A minibinder for a tick dynein heavy chain tail domain-containing protein

The target was a dynein heavy chain tail domain-containing protein from hard ticks (Ixodidae), possibly a single domain of it. Its site was a largely helical surface, with hydrophobic side chains bordered by charged ones.

Target sequence: MDDITGLNERLYEIRKAFKLVFCSLKEQKLVWEKCMNDARLHLTAIATLREIQVNCRTAKLAGSELLTRYPDIRQRVVRCVEYELFQEKTKLEFIMKSLKKSQNVFSSSCQQAIKVFEKMSQDINTEDIFYRSEIYPSLADMLEWITCVEQQFSSHFYARELLLEETNFGDDYRADAFIKEWKDDAALMESLNDVFATAKFIMEMT

Starting binder, 81 residues: MTKNEALKEFLIEVADDVIEEYGDEEDAEELKEIRDLFFELMVNPDGIDKGDDEDDLEYQKKIYASIFKNFMEEEIEEKKK

The two are predicted to dock like this:
């Protein structure tokens, strides 16, 4: 095999795999943003349902013959509120499952690109792997960014899983504080913006 | 207008719609009593208004309407038996 032709084919395969990761990254970012915003709505709804639940349990009902006809009305309303709470928690679980599924697809594309790089780079000089121009990042730069972004998504997802596992949405639930922590993804978004700014040059490469 | 006043007006509208759609004239007064009792159960009259975020109020209305409609539809179906 011609050394120059073989090198160009290996570089092409590596860049092709990286392009697929960056396409998958665009989709993962959109799914992440949608899931984080949708979850906020349900986290707020849970706070409202908790307020209703407290009032249902403690409200002093005016004397009425209606209470004689419906002696269990308080218990029935409480059960309706508990059902709605269950529904909101179930919607959060569905959002987390959907986000995990999307993240697994993204992580799979990252692992495939890493495998392609490992296979194709065996005969590529270190100088060519680390070469960068004023316009284009090196192969090493791109591999590092892919790895970093995958780890960032995994870390941020795990943090949300932990938040949900540690809370039972009980008396200490404070929606505003919880949502602030829930939506704290500035480090992830900064990393993505940096990668996307560079990736547009990669996507324009043939 | 306070948050509790807005929620009360909204529940009155929802209940009146349910009464008009499913109730008859003989049941209308009882359904209004159920509405008022439901309001006492769901809305804290001594609540402190902590904010008037329009998005938060709209979400609260949605939740209240869902719970109230489910309860009233159950009662109307029981009366038809």
């Amino acid at each position: 095999m011609d050394d120059i032709t073989g090198l160009n084919e290996r570089l092409y395969e590596i860049r092709k795999a990286f392009k697929l990761v960056f396409c998958s990254l665009k989709e993962q970012k959109l799914v992440w943003e949608k899931c984080m915003n949708d979850a906020r709505l349900h986290l707020t709804a849970i706070a409202t349902l908790r307020e209703i639940q407290v009032n249902c349990r403690t409200a002093k009902l005016a004397g009425s013959e209606l209470l004689t006809r419906y002696p269990d009305i308080r218990q029935r309303v409480v059960r309706c509120v508990e059902y709605e709470l269950f529904q909101e928690k179930t919607k959060l679980e569905f959002i987390m499952k959907s986000l995990k599924k999307s993240q697994n697809v993204f992580s799979s594309s990252c692992q495939q690109a890493i495998k392609v790089f490992e296979k194709m780079s065996q005969d590529i000089n270190t100088e060519d792997i680390f070469y960068r121009s004023e316009i284009y990042p090196s192969l090493a730069d791109m591999l590092e960014w892919i790895t970093c972004v995958e780890q960032q998504f995994s870390s941020h997802f795990y943090a949300r899983e932990l938040l949900l596992e540690e809370t039972n949405f009980g008396d200490d639930y404070r929606a505003d504080a919880f949502i602030k922590e829930w939506k704290d993804d500035a480090a992830l978004m900064e990393s993505l913006n940096d990668v996307f700014a560079t990736a547009k040059f990669i996507m324009e490469m043939t | 207008m306070t948050k509790n006043e807005a929620l009360k007006e909204f529940l009155i509208e929802v209940a009146d719609d349910v009464i008009e759609e499913y109730g008859d004239e003989e049941d209308a007064e009882e359904l209004k009593e159920i509405r008022d009792l439901f309001f006492e159960l769901m809305v804290n009259p001594d609540g402190i208004d902590k904010g008037d975020d329009e998005d938060d109020l709209e979400y609260q209305k949605k939740i209240y309407a869902s719970i109230f409609k489910n309860f009233m539809e159950e009662e109307i179906e029981e009366k038809k038996k």

All structures and effects described here were computed, and none was measured. Each step altered the template, the best design up to that point. Edited residues belong to the binder, and the residues they touch to the target.

The first step changed Leu41 to Tyr and Ile63 to Lys. Leu41, in helix 2, had nestled among the target's Cys56, Leu61, Arg74 and Val77, while Ile63, in helix 3, lay against Ala45 and Leu49. The variant was predicted to bind far worse. It could not be placed reliably on the target, perhaps because of extra bulk or charge on these greasy patches.

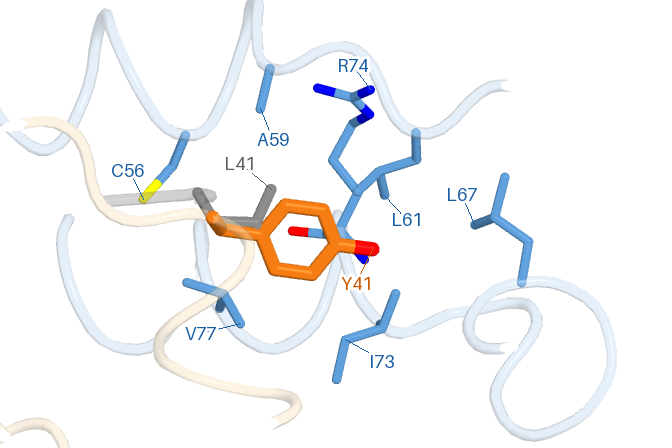
Binder Leu41 to Tyr near target Cys56, Leu61 and Val77, with the old side chain gray, the new one orange and target residues blue. Dashes in these pictures mark polar contacts in a single prediction; a bond that most other predictions lack is treated as absent in the text.

Next came Glu40 to Gln, Ser66 to Ala and Glu75 to Pro. The old residues had hydrogen-bonded to Asn55, hydrogen-bonded to Glu84 and paired with Arg76, respectively. The model suggested that affinity stayed about where it was. Gln40 added contact with Leu61, while the Glu84 bond and Glu75's salt bridge disappeared, suggesting that neither was essential.

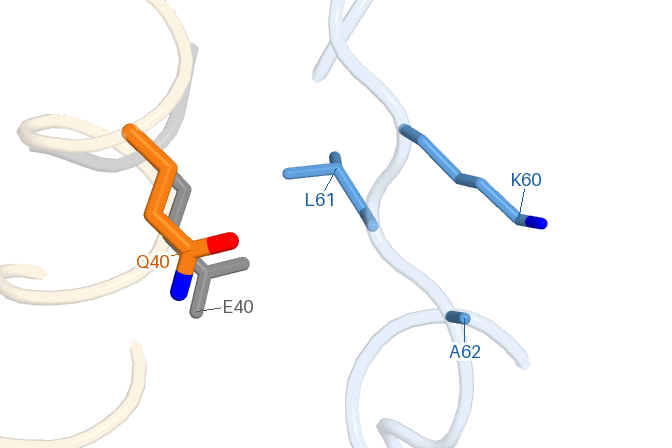
Binder Glu40 to Gln beside target Lys60, Leu61 and Ala62.

Ile67, which rested on the target's Val81 and Glu84, was then changed to Val. The predicted interaction benefited, and this became the template. The shorter side chain only grazed its neighbors, so the contacts did not explain the gain, though the helix may have settled more comfortably.

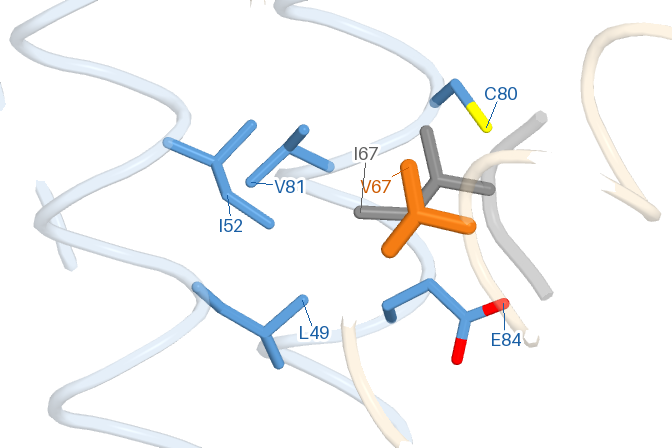
Binder Ile67 to Val among target Leu49, Ile52, Val81 and Glu84.

Asp56 to Glu and Ser66 to Lys replaced residues that now only brushed Thr44 and Glu84. This variant was expected to bind better, and both edits were kept. Glu56 formed a salt bridge with Arg40, and Lys66 lay along Glu84, albeit near the like-charged Lys91. The binder's Tyr59 also gained hydrogen bonds to His42 and Glu88. Longer reach toward opposite charges plausibly helped.

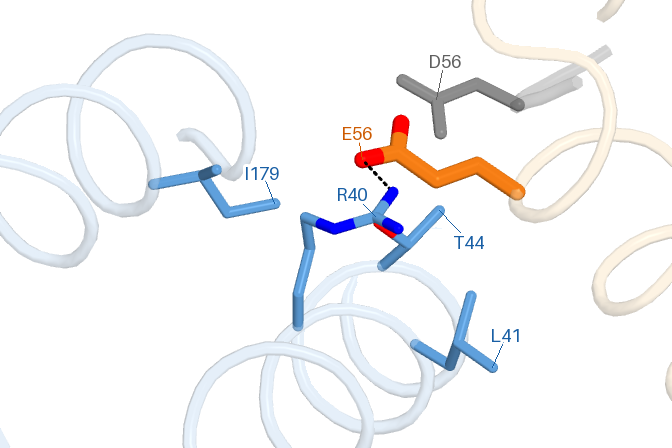
Binder Asp56 to Glu near target Arg40 and Thr44.

The fifth step combined Glu33 to Lys, Leu41 to Arg and Glu74 to Ser. Glu33 had paired with Arg69, Leu41 had filled its hydrophobic pocket, and Glu74 had skimmed Cys80. The model put affinity far lower than before. Lys33 lost the salt bridge, and Arg41 traded the pocket for a hydrogen bond to Lys60's backbone. Positive charge probably suited neither place.

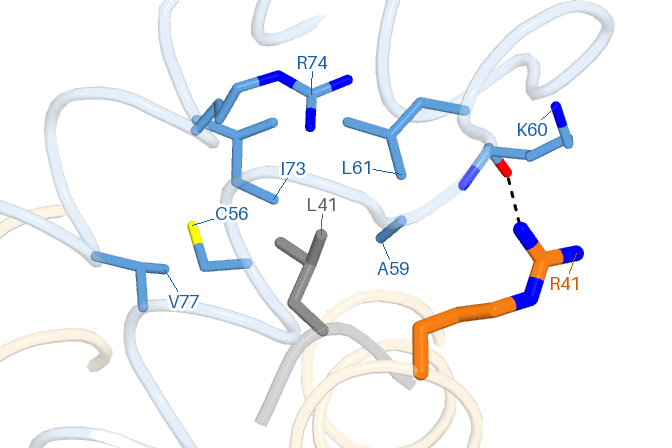
Binder Leu41 to Arg near target Lys60, Leu61 and Arg74.

Ile34 to Phe, Asp55 to Glu and Asn70 to Arg followed. Ile34 had leaned on the target's Tyr70, Asp55 had hardly reached Arg40, and Asn70 had hydrogen-bonded to Glu84. The computed interaction was essentially unaffected. Phe34 added Ile73, Glu55 paired with Arg40, and Arg70 with Glu84. Exposed salt bridges often gain little over contact with water, which may apply here.

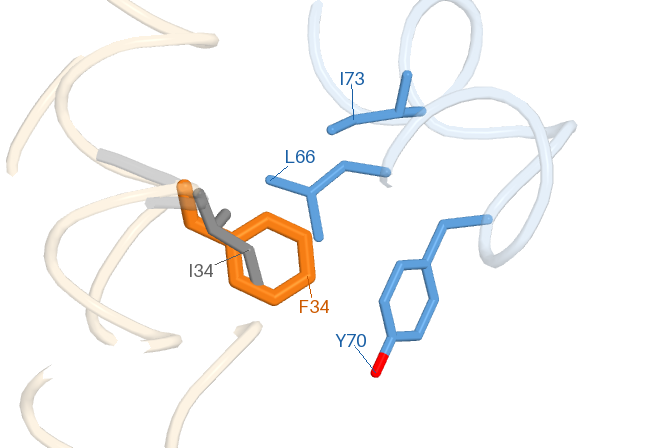
Binder Ile34 to Phe beside target Leu66, Tyr70 and Ile73.

The seventh step changed Phe38 to Met, Glu40 to Gln and Tyr59 to Phe. Phe38 had touched Val77 and Glu40 Leu61, while Tyr59 had bonded to His42 and Glu88. Binding was predicted to improve, and all three edits entered the template. Met38 eased away from Val77, Gln40 bonded to Ala62's backbone, and Phe59, lacking the hydroxyl, lay on the target's Leu41, Thr44 and Ala45. The binder's Lys66 also gained a salt bridge with Glu84. No single edit could be credited.

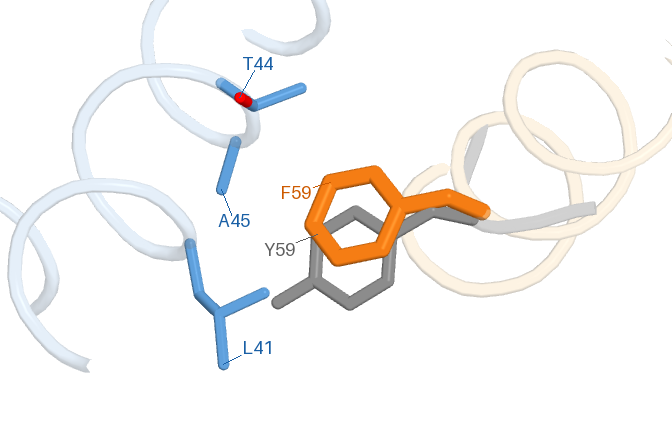
Binder Tyr59 to Phe by target Leu41, Thr44 and Ala45, with the old binder laid onto the new pose.

Phe59 then went back to Tyr, alongside Asn44 to Asp and Asp55 to Glu. Asn44 had grazed the target's Asn55, and Asp55 had no lasting partner. Modelled affinity remained much the same. Tyr59 recovered its hydrogen bonds and Glu55 paired with Arg40, but Asp44 sat near the like-charged Glu51, possibly offsetting them.

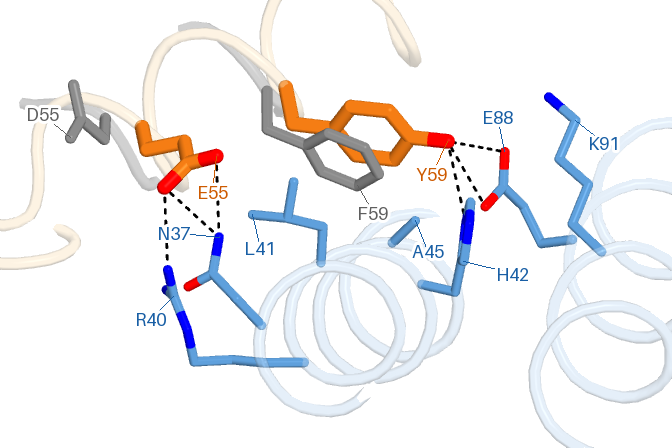
Binder Phe59 to Tyr and Asp55 to Glu near target Arg40, His42 and Glu88, with the old binder laid onto the new pose.

Phe59 to Tyr was also paired with Leu41 to Trp, whose leucine had contacted Cys56, Leu61, Ile73, Arg74 and Val77. The predicted interaction suffered. Trp41 stayed in the pocket but lost the backbone hydrogen bond to Cys56. Since Tyr59 had just been tolerated, the bulky indole was the likelier cause.

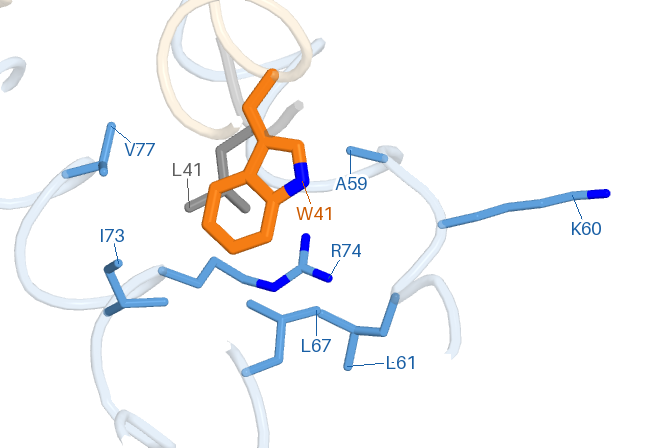
Binder Leu41 to Trp among target Leu61, Ile73, Arg74 and Val77.

The tenth step made Leu37 to Ile, Met38 to Leu and Ile63 to Thr. Leu37 had covered Leu66, Tyr70 and Ile73, Met38 had skimmed Val77, and Ile63 had met Ala45, Thr48 and Leu49. The variant was expected to bind about as well. All those contacts survived, suggesting some latitude for similarly sized, uncharged residues.

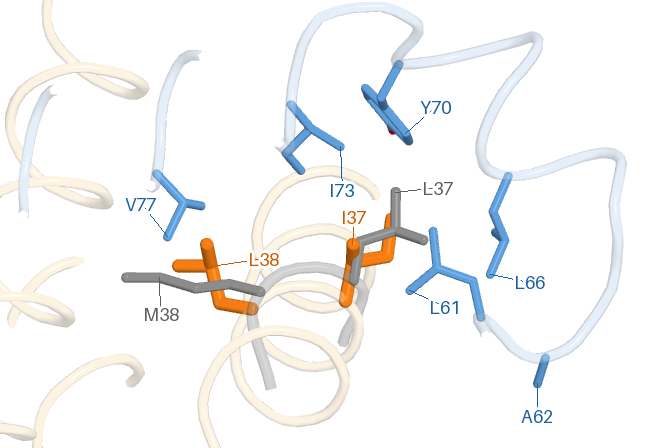
Binder Leu37 to Ile and Met38 to Leu near target Leu66, Tyr70, Ile73 and Val77.

Glu30 to Met, Gln40 to Pro and Leu41 to Pro came next. Glu30 had touched Tyr70, while Gln40 and Leu41 had bonded to the backbones of Ala62 and Cys56. The model indicated far lower affinity. No dependable binding arrangement emerged. Proline lacks a backbone NH, and adjacent prolines probably distorted the end of helix 2.

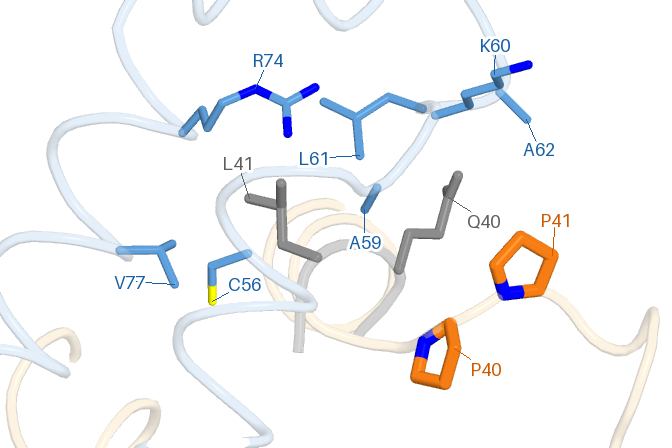
Binder Leu41 to Pro and Gln40 to Pro near target Cys56, Leu61 and Ala62, with the variant laid onto the earlier design's pose.

Leu37 to Ile and Asn70 to Arg were then joined by Glu75 to Ile, replacing the partners of the Leu66 patch, Glu84 and Arg76, respectively. The computed interaction hardly changed. Ile37 shifted toward Leu61 and Leu67, Arg70 paired with Glu84, and Ile75 gave up the salt bridge, which again seemed dispensable.

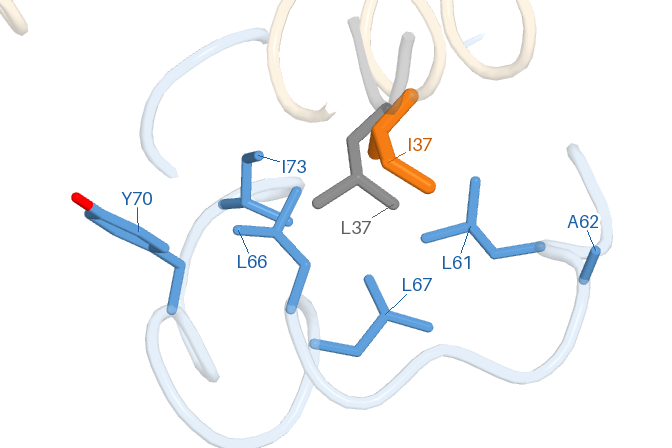
Binder Leu37 to Ile among target Leu61, Leu67 and Ile73.

The thirteenth step changed only the unengaged Asp55 to Glu and Asn70, bonded to Glu84, to Arg. Predicted binding was about the same. Glu55 found no partner. Arg70 lay on Cys80 and Tyr83 and paired with Glu84, but the binder's Lys66 lost its own bridge there, so one pairing may simply have replaced another.

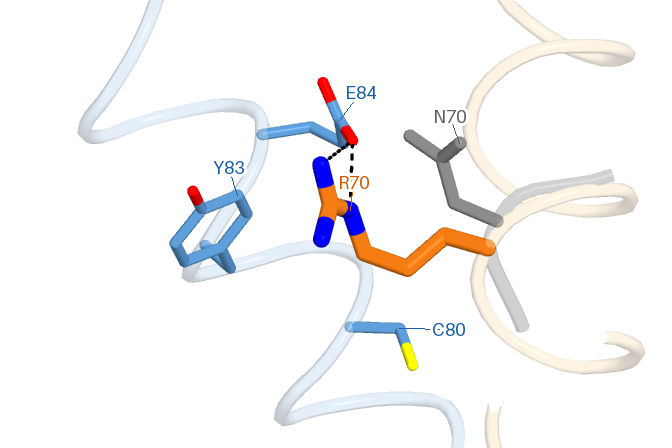
Binder Asn70 to Arg beside target Cys80, Tyr83 and Glu84.

Glu33 to Leu was then combined with Met42 to Phe. Glu33 had bonded to Arg69 and Tyr70, and Met42 had rested on Ile52. The model suggested lower affinity than before. Phe42 spread onto Cys56, Val77 and Val81, but Leu33 kept only Leu66. Lost polar bonds or crowding by the ring could have been responsible.

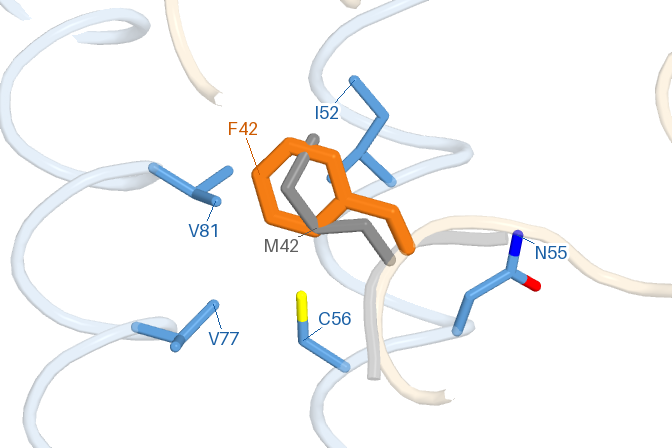
Binder Met42 to Phe among target Ile52, Cys56, Val77 and Val81.

Ile63 to Val and Glu75 to Ile altered the residues facing the Ala45 patch and Arg76. The predicted interaction was much as before. Val63 kept the same neighbors and Ile75 lost the salt bridge, so neither the extra carbon nor the charge appeared critical.

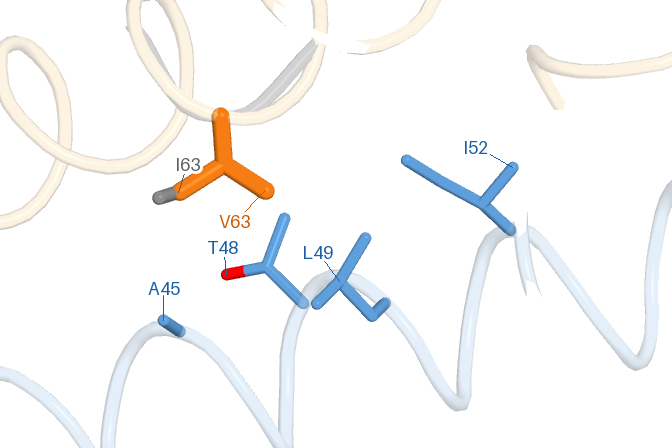
Binder Ile63 to Val beside target Ala45, Thr48 and Leu49.

The best design came from the seventh step and was predicted to bind far better than the start, with a confidently modelled interface. It carried Phe38 to Met, Glu40 to Gln, Asp56 to Glu, Tyr59 to Phe, Ser66 to Lys and Ile67 to Val.

Final binder: MTKNEALKEFLIEVADDVIEEYGDEEDAEELKEIRDLMFQLMVNPDGIDKGDDEDELEFQKKIYAKVFKNFMEEEIEEKKK

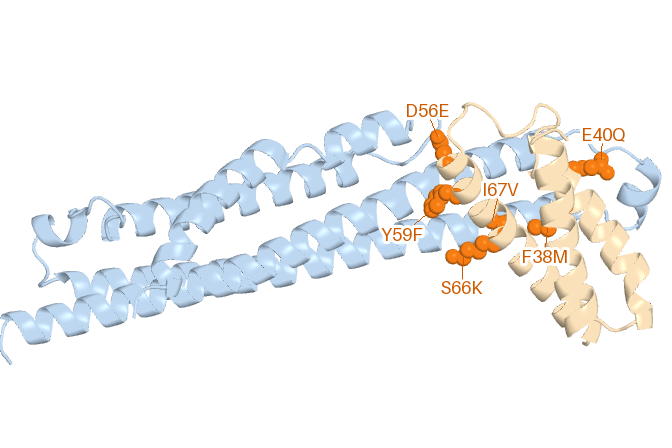
The final complex, with the target pale blue, the binder pale orange and side chains that differ from the start as orange spheres.

For this target, the predictions favored leucine at binder position 41, filling the pocket by target Leu61 and Val77 and bonding to Cys56's backbone. Every variant with Tyr, Arg, Trp or Pro there fared worse, though each carried other edits. Hydrophobic packing continued through binder Leu37, Met42 and Phe71, with an aromatic ring at 59, a modest uncharged residue at 63 and valine rather than isoleucine at 67.

Around this core, the predictions favored binder Glu33 facing target Arg69 and Tyr70, Lys66 near Glu84, and Gln40 by Ala62. Glu56 arrived with an improvement, although its salt bridge did not persist in the final model. Added salt bridges at binder positions 55 and 70 brought no evident gain. The changes to avoid appeared to be bulk or charge in the leucine pocket, prolines at the end of helix 2, and loss of the acid at 33.